Biochemist: The target is a PqqD family protein from Candidatus Competibacteraceae: MIHKNSILIASNDQVSADLAPETSENMVVLSLADGIYYELKDVAARVWSLVQQPRPFQTVLDKILEEYDVDPARCENDLLALAEDLNRRGLLEITPNPASQASDFCKSQ

The starting binder is a nanobody: QVQLQESGGGLVQAGGSLRLSCAASGSISRVIARTWYRQAPGKQREWVATMKPLGFLRYASSVEGRFTLSRDNAKNTVYLQMNSLKPEDTAVYYCNLEDPTGDYWGQGTQVTVSS

This is the structural model for those sequences.
Amino acid sequence: MIHKNSILIASNDQVSADLAPETSENMVVLSLADGIYYELKDVAARVWSLVQQPRPFQTVLDKILEEYDVDPARCENDLLALAEDLNRRGLLEITPNPASQASDFCKSQ
Amino acid sequence: QVQLQESGGGLVQAGGSLRLSCAASGSISRVIARTWYRQAPGKQREWVATMKPLGFLRYASSVEGRFTLSRDNAKNTVYLQMNSLKPEDTAVYYCNLEDPTGDYWGQGTQVTVSS
Repeated sequence: MIHKNSILIASNDQVSADLAPETSENMVVLSLADGIYYELKDVAARVWSLVQQPRPFQTVLDKILEEYDVDPARCENDLLALAEDLNRRGLLEITPNPASQASDFCKSQ
Repeated sequence: QVQLQESGGGLVQAGGSLRLSCAASGSISRVIARTWYRQAPGKQREWVATMKPLGFLRYASSVEGRFTLSRDNAKNTVYLQMNSLKPEDTAVYYCNLEDPTGDYWGQGTQVTVSS
């Protein structure tokens, strides 16, 4: 389950290439675990570039909402689905933020 | 509620190219996925490629590097660019749209690749 403070980071088991450097809107990702190629275009390509360093989910979402003219609720749901898909395929690691987990637990609700 | 119209199929020699189109119309809520499948005579339907929101694309290994998905949001249309076609790509190609209410299918477009 992804929380706003969940940390997103690209897996080490891949290599990627930016096929459209001028726009950064087309990335190809090769999974080193299974040898499968994935293509990330548009917003997904930008998300991929953002998670090359560890970042909270909310930080990624906020950045996308600043850069693209999209409905916030739809974008959040789509970003959640994208992160889950990438994680399921071994391309993205998702870990709870320790500080957020402690804070959320103590605040309860 | 959703209607899908495929087009762009035809006869082409091996090594050639075709571009398939899948136009969507009607009451489309949230699109979960846009997918191409194909079915050759006497075979089961085979997954070809899927586009998910935000631009996450996947391809079957048999078409990887030769087929490319793209979209035109203004026309609510997805495209399948098929390059370096082989006789084994011969099939009826179907597009599918998944949203929260279910799956919607086009009628299919024939692609025939001669050797």

Where do they meet?

Structural biologist: Nothing here is measured; structures and outcomes alike are computed. Numbering is sequential along each chain, not by an antibody scheme. The binder's CDR2 makes backbone hydrogen bonds with the target's strand residues Glu39 and Lys41, while binder Leu54 and Phe56 rest against a largely hydrophobic patch around the target's helical Leu82.

Biochemist: How does the Gly55→Ser candidate compare with the starting design in affinity?

Structural biologist: It is predicted to fall far short. Binder Gly55 hydrogen-bonds to the backbone of target Lys41; with serine, no reliable binding mode emerges. The position may need glycine's small size or backbone freedom.

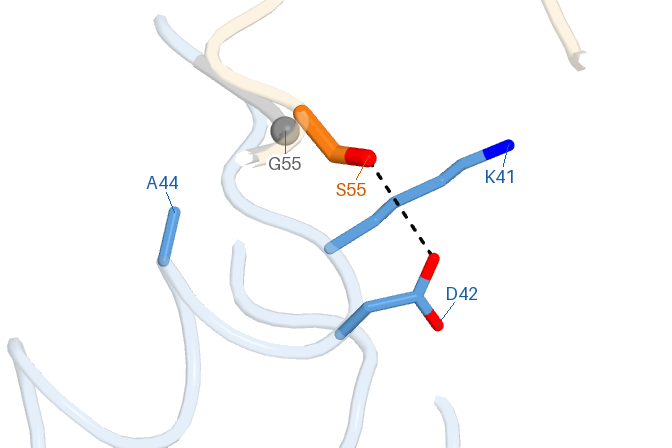
Gly55→Ser near target Lys41, Asp42 and Ala44, with the old residue gray, the new orange and the target blue. Dashes in these pictures mark polar contacts in a single prediction; a bond that most other predictions lack is treated as absent in the text.

Biochemist: Does Arg58→Gln improve recognition of the target?

Structural biologist: Yes, predicted recognition improves, making this the current lead. The binder's arginine sits close to target Arg89, like charge against like. Glutamine hydrogen-bonds to Arg89 instead and keeps the contact with target Tyr38. That probably outweighs binder Phe56 losing touch with Arg89.

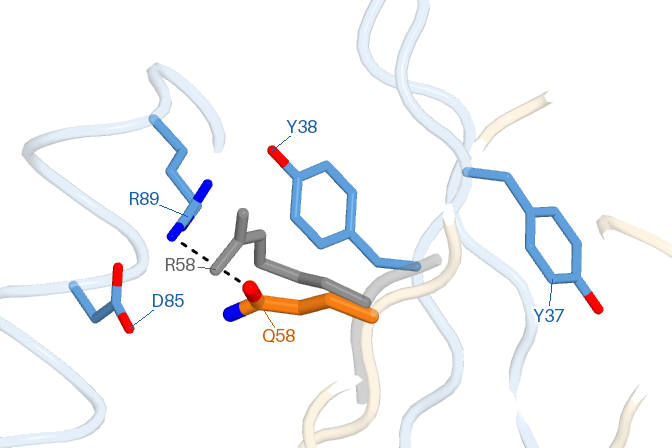
Arg58→Gln beside target Tyr38 and Arg89.

Biochemist: Could Leu54→Asp weaken the interaction?

Structural biologist: Yes, severe weakening is expected. Binder Leu54 nestles against target Val43, Asp78 and Leu82, and the mutant cannot be placed with confidence. Burying a carboxylate among hydrophobic groups, beside another acid, is probably costly.

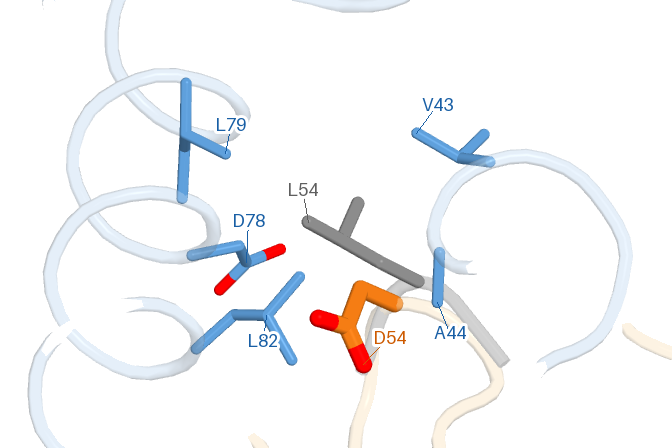
Leu54→Asp laid onto the earlier design's pose, among target Val43, Asp78 and Leu82.

Biochemist: Gain, loss or no change from Tyr59→Asp?

Structural biologist: A large predicted loss. Binder Tyr59 leans on target Tyr37 and hydrogen-bonds to target Glu39. Aspartate leaves the docking uncertain, plausibly because it removes the ring and sets an acid near Glu39.

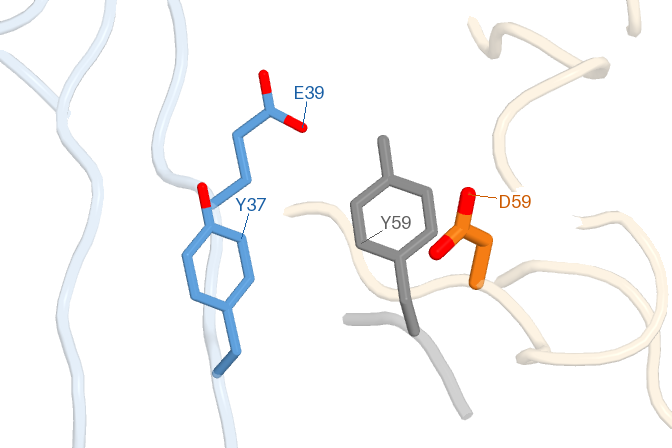
Tyr59→Asp beside target Tyr37 and Glu39.

Biochemist: With Phe56→Ala, is binding tightened or loosened?

Structural biologist: Greatly loosened, as modelled. The binder's ring touches target Tyr38, Leu40, Leu82, Asp85 and Leu86, spanning strand and helix. A methyl group presumably cannot fill that space, and no convincing complex remains.

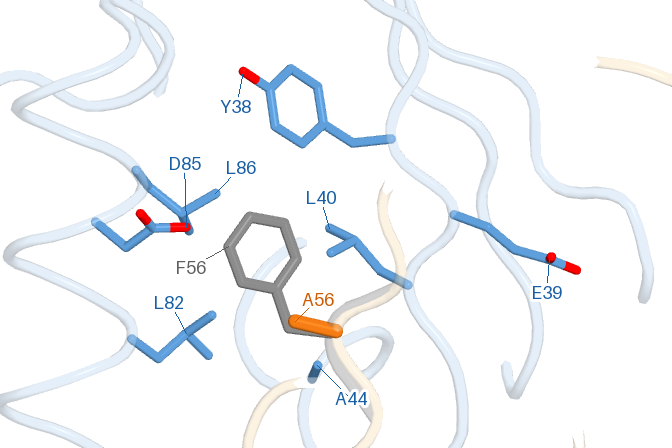
Phe56→Ala among target Tyr38, Leu40, Leu82 and Leu86.

Biochemist: Is Lys52→Glu better, worse or a tie?

Structural biologist: Better in the prediction, so it joins Gln58 in the current lead. The contacts don't readily explain why: a salt bridge with target Asp85 becomes a like-charge pairing, and binder Gln58 loses its hydrogen bond. Removing a positive charge near target Arg89 may compensate. Binder Phe56 also regains Arg89, and binder Leu54 adds contacts with target Val43 and Ala44.

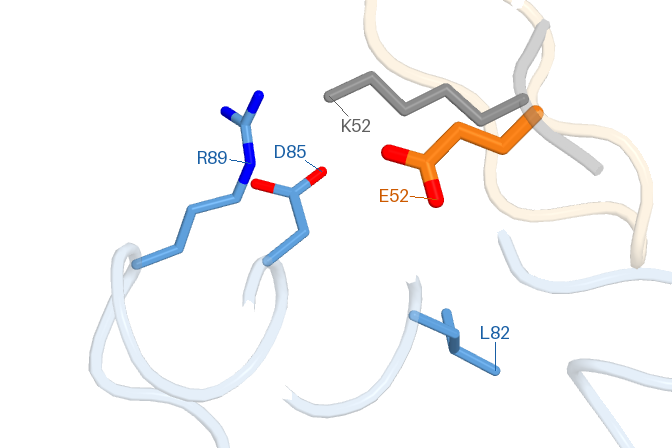
Lys52→Glu near target Asp85 and Arg89.

Biochemist: How does Arg30→Lys compare with the current lead?

Structural biologist: Its predicted affinity is about the same, so the lead stands. In the binder's CDR1, Arg30 lies against target Arg74. Lysine only grazes it, but a new backbone hydrogen bond from binder Val31 to Arg74 may offset that.

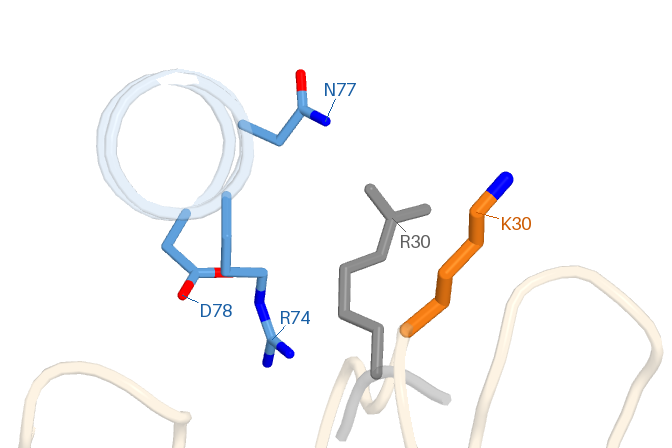
Arg30→Lys near target Arg74, Asn77 and Asp78.

Biochemist: Do Glu52→Asp, Pro53→Ala and Leu54→Pro together improve recognition?

Structural biologist: No, computed recognition worsens sharply. The original residues touch target Asp85, Asp78 and the hydrophobic patch, respectively; the candidate has no dependable pose. Proline lacks a backbone NH and could disrupt hydrogen bonding to target Val43 and Ala44, though no mutation is isolated here.

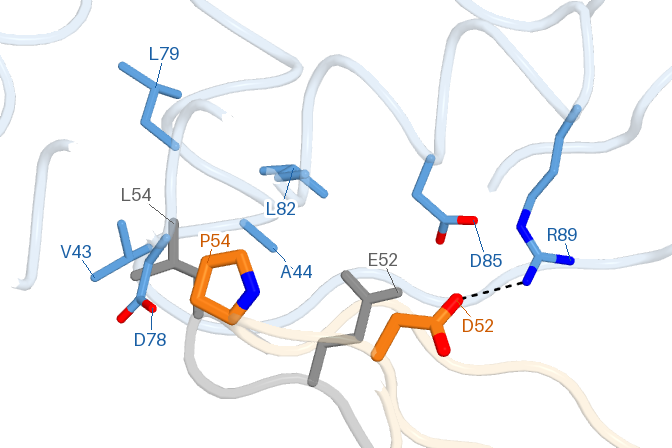
Leu54→Pro and Glu52→Asp near target Val43, Ala44 and Asp85.

Biochemist: Could Gly55→Arg, Phe56→Tyr and Leu57→Thr weaken the interaction?

Structural biologist: Yes, drastically, by prediction. This binder stretch pairs with the backbone of target Glu39 and Lys41 and covers the patch; once mutated, it has no clear placement. Crowding at position 55 or a buried hydroxyl at 56 might contribute, but the effects can't be separated.

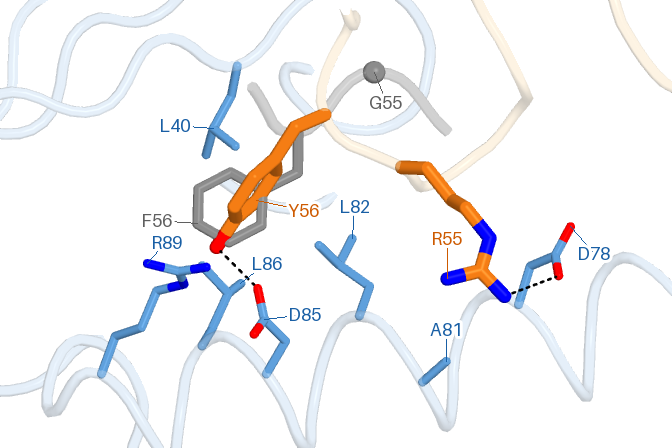
Phe56→Tyr and Gly55→Arg near target Leu40, Asp78, Leu82 and Leu86.

Biochemist: Gain, loss or no change from Leu54→Val?

Structural biologist: A large computed loss. Leucine reaches target Val43, Ala44, Asp78, Leu79 and Leu82, whereas valine yields no trustworthy complex. Valine is shorter and branches nearer the backbone, so hydrophobicity alone seems insufficient.

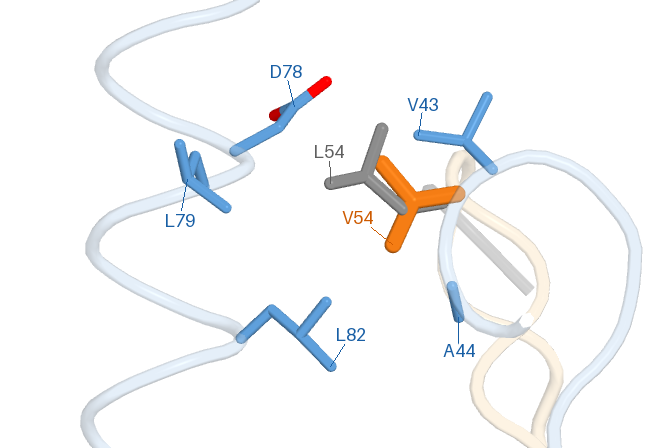
Leu54→Val among target Val43, Leu79 and Leu82.

Biochemist: Does Ile32→Lys tighten or loosen binding?

Structural biologist: It is expected to loosen it. Neither residue at this CDR1 position touches the target consistently, so the contacts offer no explanation.

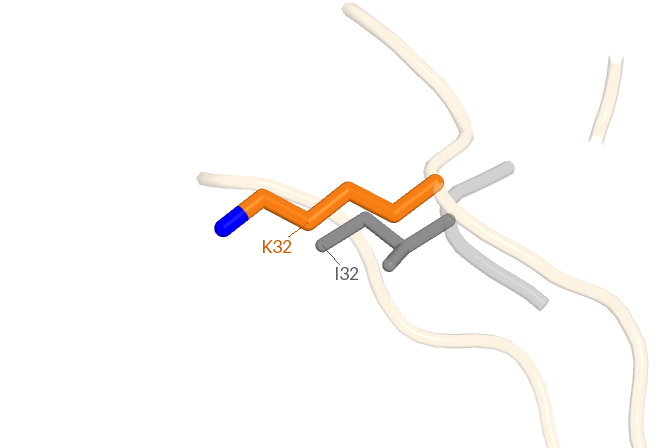
Ile32→Lys, with no target residue close enough to draw.

Biochemist: Better, worse or a tie for Pro53→Glu?

Structural biologist: Worse, as modelled. Binder Pro53 rests on target Asp78; glutamate hardly reaches it, and binder Leu54 loses target Leu79. Proline may hold the loop in shape, and an acid probably suits Asp78 poorly.

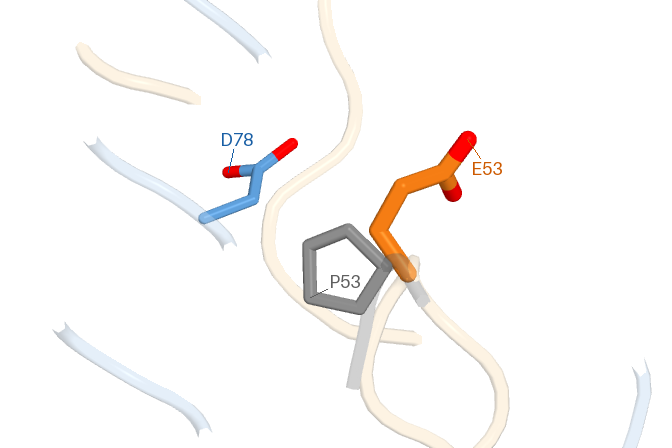
Pro53→Glu beside target Asp78.

Biochemist: How does the affinity of Arg30→Phe compare with the current lead's?

Structural biologist: It is predicted to fall short. Both side chains lie against target Arg74, so the contacts leave the drop unexplained.

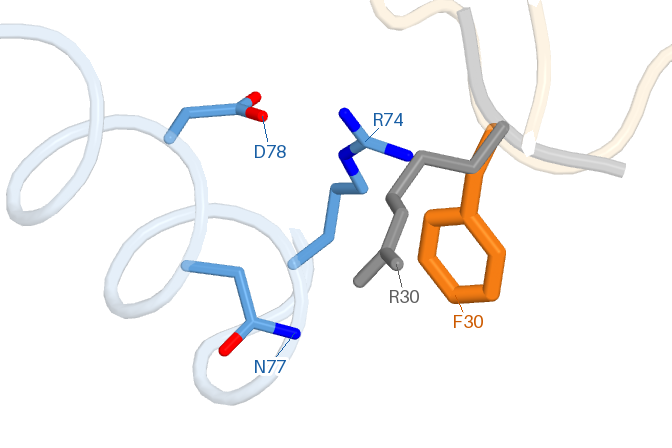
Arg30→Phe near target Arg74, Asn77 and Asp78.

Biochemist: Do Arg30→Glu, Ile32→Lys and Leu57→Val confer better recognition?

Structural biologist: Yes, predicted recognition improves, and all three enter the current lead. Binder Glu30 forms a salt bridge with target Arg74, which binder Lys32 brushes and the binder's Val31 backbone hydrogen-bonds. Val57 keeps leucine's contacts with target Glu39 and Lys41. Binder Met51 and Tyr59 add packing on that strand, while binder Leu54 loses its packing against target Ala44. The salt bridge is a tempting explanation, but the gain belongs to the combination; Lys32 alone is unfavorable.

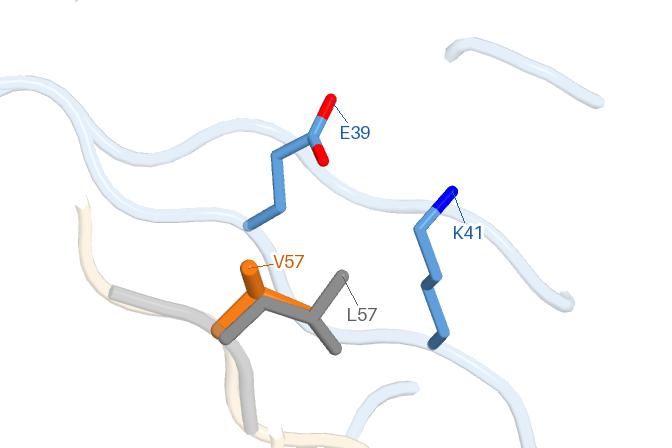
Leu57→Val beside target Glu39 and Lys41.

Biochemist: Could Ser29→Asn, Glu52→Tyr and Gly55→Lys weaken binding?

Structural biologist: Yes, it is expected to be far weaker. Binder Ser29 has no steady contact, Glu52 lies near target Asp85, and Gly55 bonds to target Lys41. The candidate finds no reliable pose. That fits the other Gly55 replacements, although the accompanying mutations may contribute.

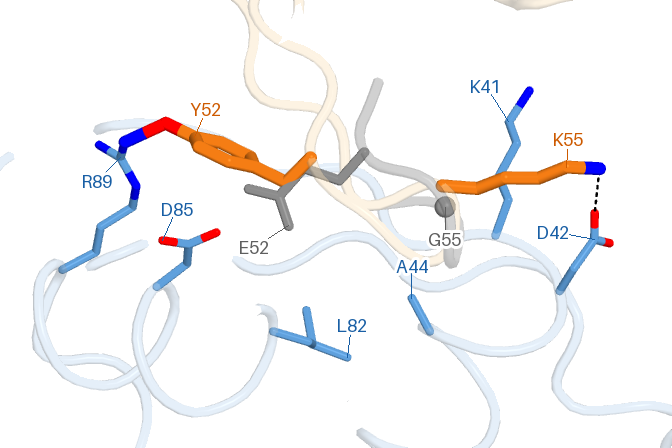
Gly55→Lys and Glu52→Tyr near target Lys41, Asp85 and Arg89.

Biochemist: Gain, loss or no change from Leu54→Ala?

Structural biologist: A heavy predicted loss. Leucine's fit against target Val43, Asp78, Leu79 and Leu82 gives way to an uncertain complex. As with aspartate and valine, the missing ingredient seems to be hydrophobic reach.

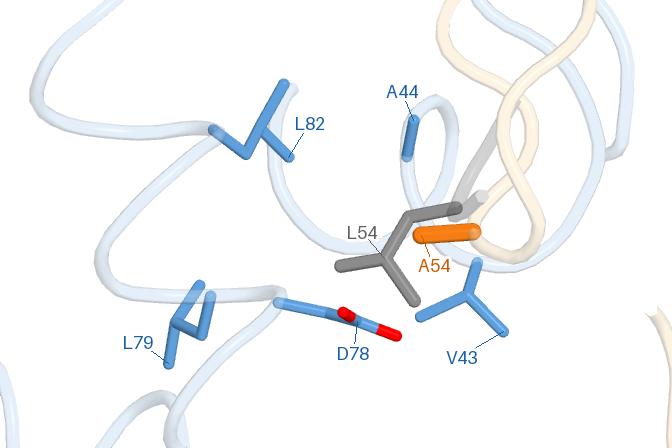
Leu54→Ala among target Val43, Leu79 and Leu82.

Biochemist: With Pro100→Asp, is binding tightened or loosened?

Structural biologist: Tightened, by prediction, and the mutation is kept. Neither residue at this CDR3 position makes a lasting target contact. Binder Leu54 regains its packing against target Ala44, while binder Glu30 loses its salt bridge. Any benefit appears indirect, and its cause is unclear.

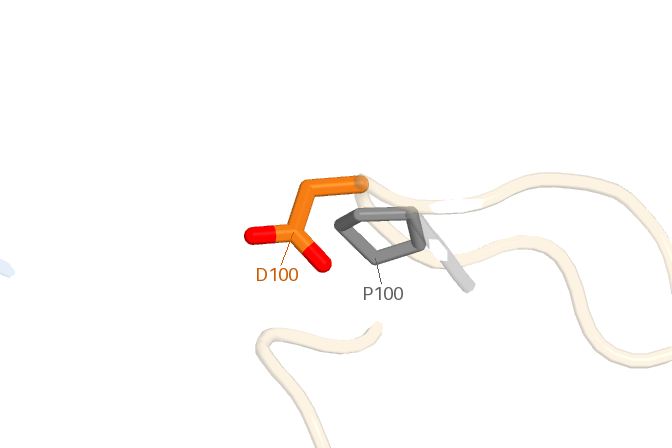
Pro100→Asp, with no target residue close enough to draw.

Biochemist: Which design is best overall?

Structural biologist: The one carrying Arg30→Glu, Ile32→Lys, Lys52→Glu, Leu57→Val, Arg58→Gln and Pro100→Asp. It has a confidently modelled interface and is predicted to bind far better than the start: QVQLQESGGGLVQAGGSLRLSCAASGSISEVKARTWYRQAPGKQREWVATMEPLGFVQYASSVEGRFTLSRDNAKNTVYLQMNSLKPEDTAVYYCNLEDDTGDYWGQGTQVTVSS

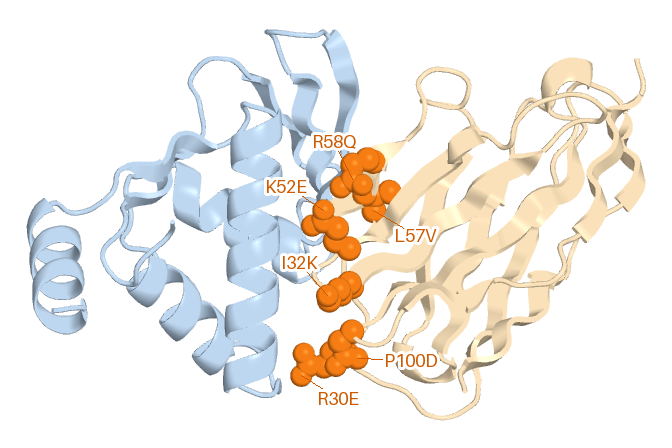
The final complex, with the target pale blue, the binder pale orange and side chains that differ from the start as orange spheres.

Biochemist: What does this target want from a binder?

Structural biologist: The predictions favor a CDR2 that pairs with the target's strand and fills the adjoining hydrophobic patch. On the binder, that means leucine at 54, glycine at 55, phenylalanine at 56 and tyrosine at 59, supported by proline at 53. Position 57 accommodates leucine or valine.

Around that core, they favor dropping positive charges near target Arg89, with neutral, polar glutamine at binder position 58 and glutamate at 52. Binder Glu30, facing target Arg74, is supported only in combination, and binder Asp100 helps without a steady contact. They argue against shortening Leu54 or Phe56, adding a side chain at 55, or placing acids at 53, 54 or 59.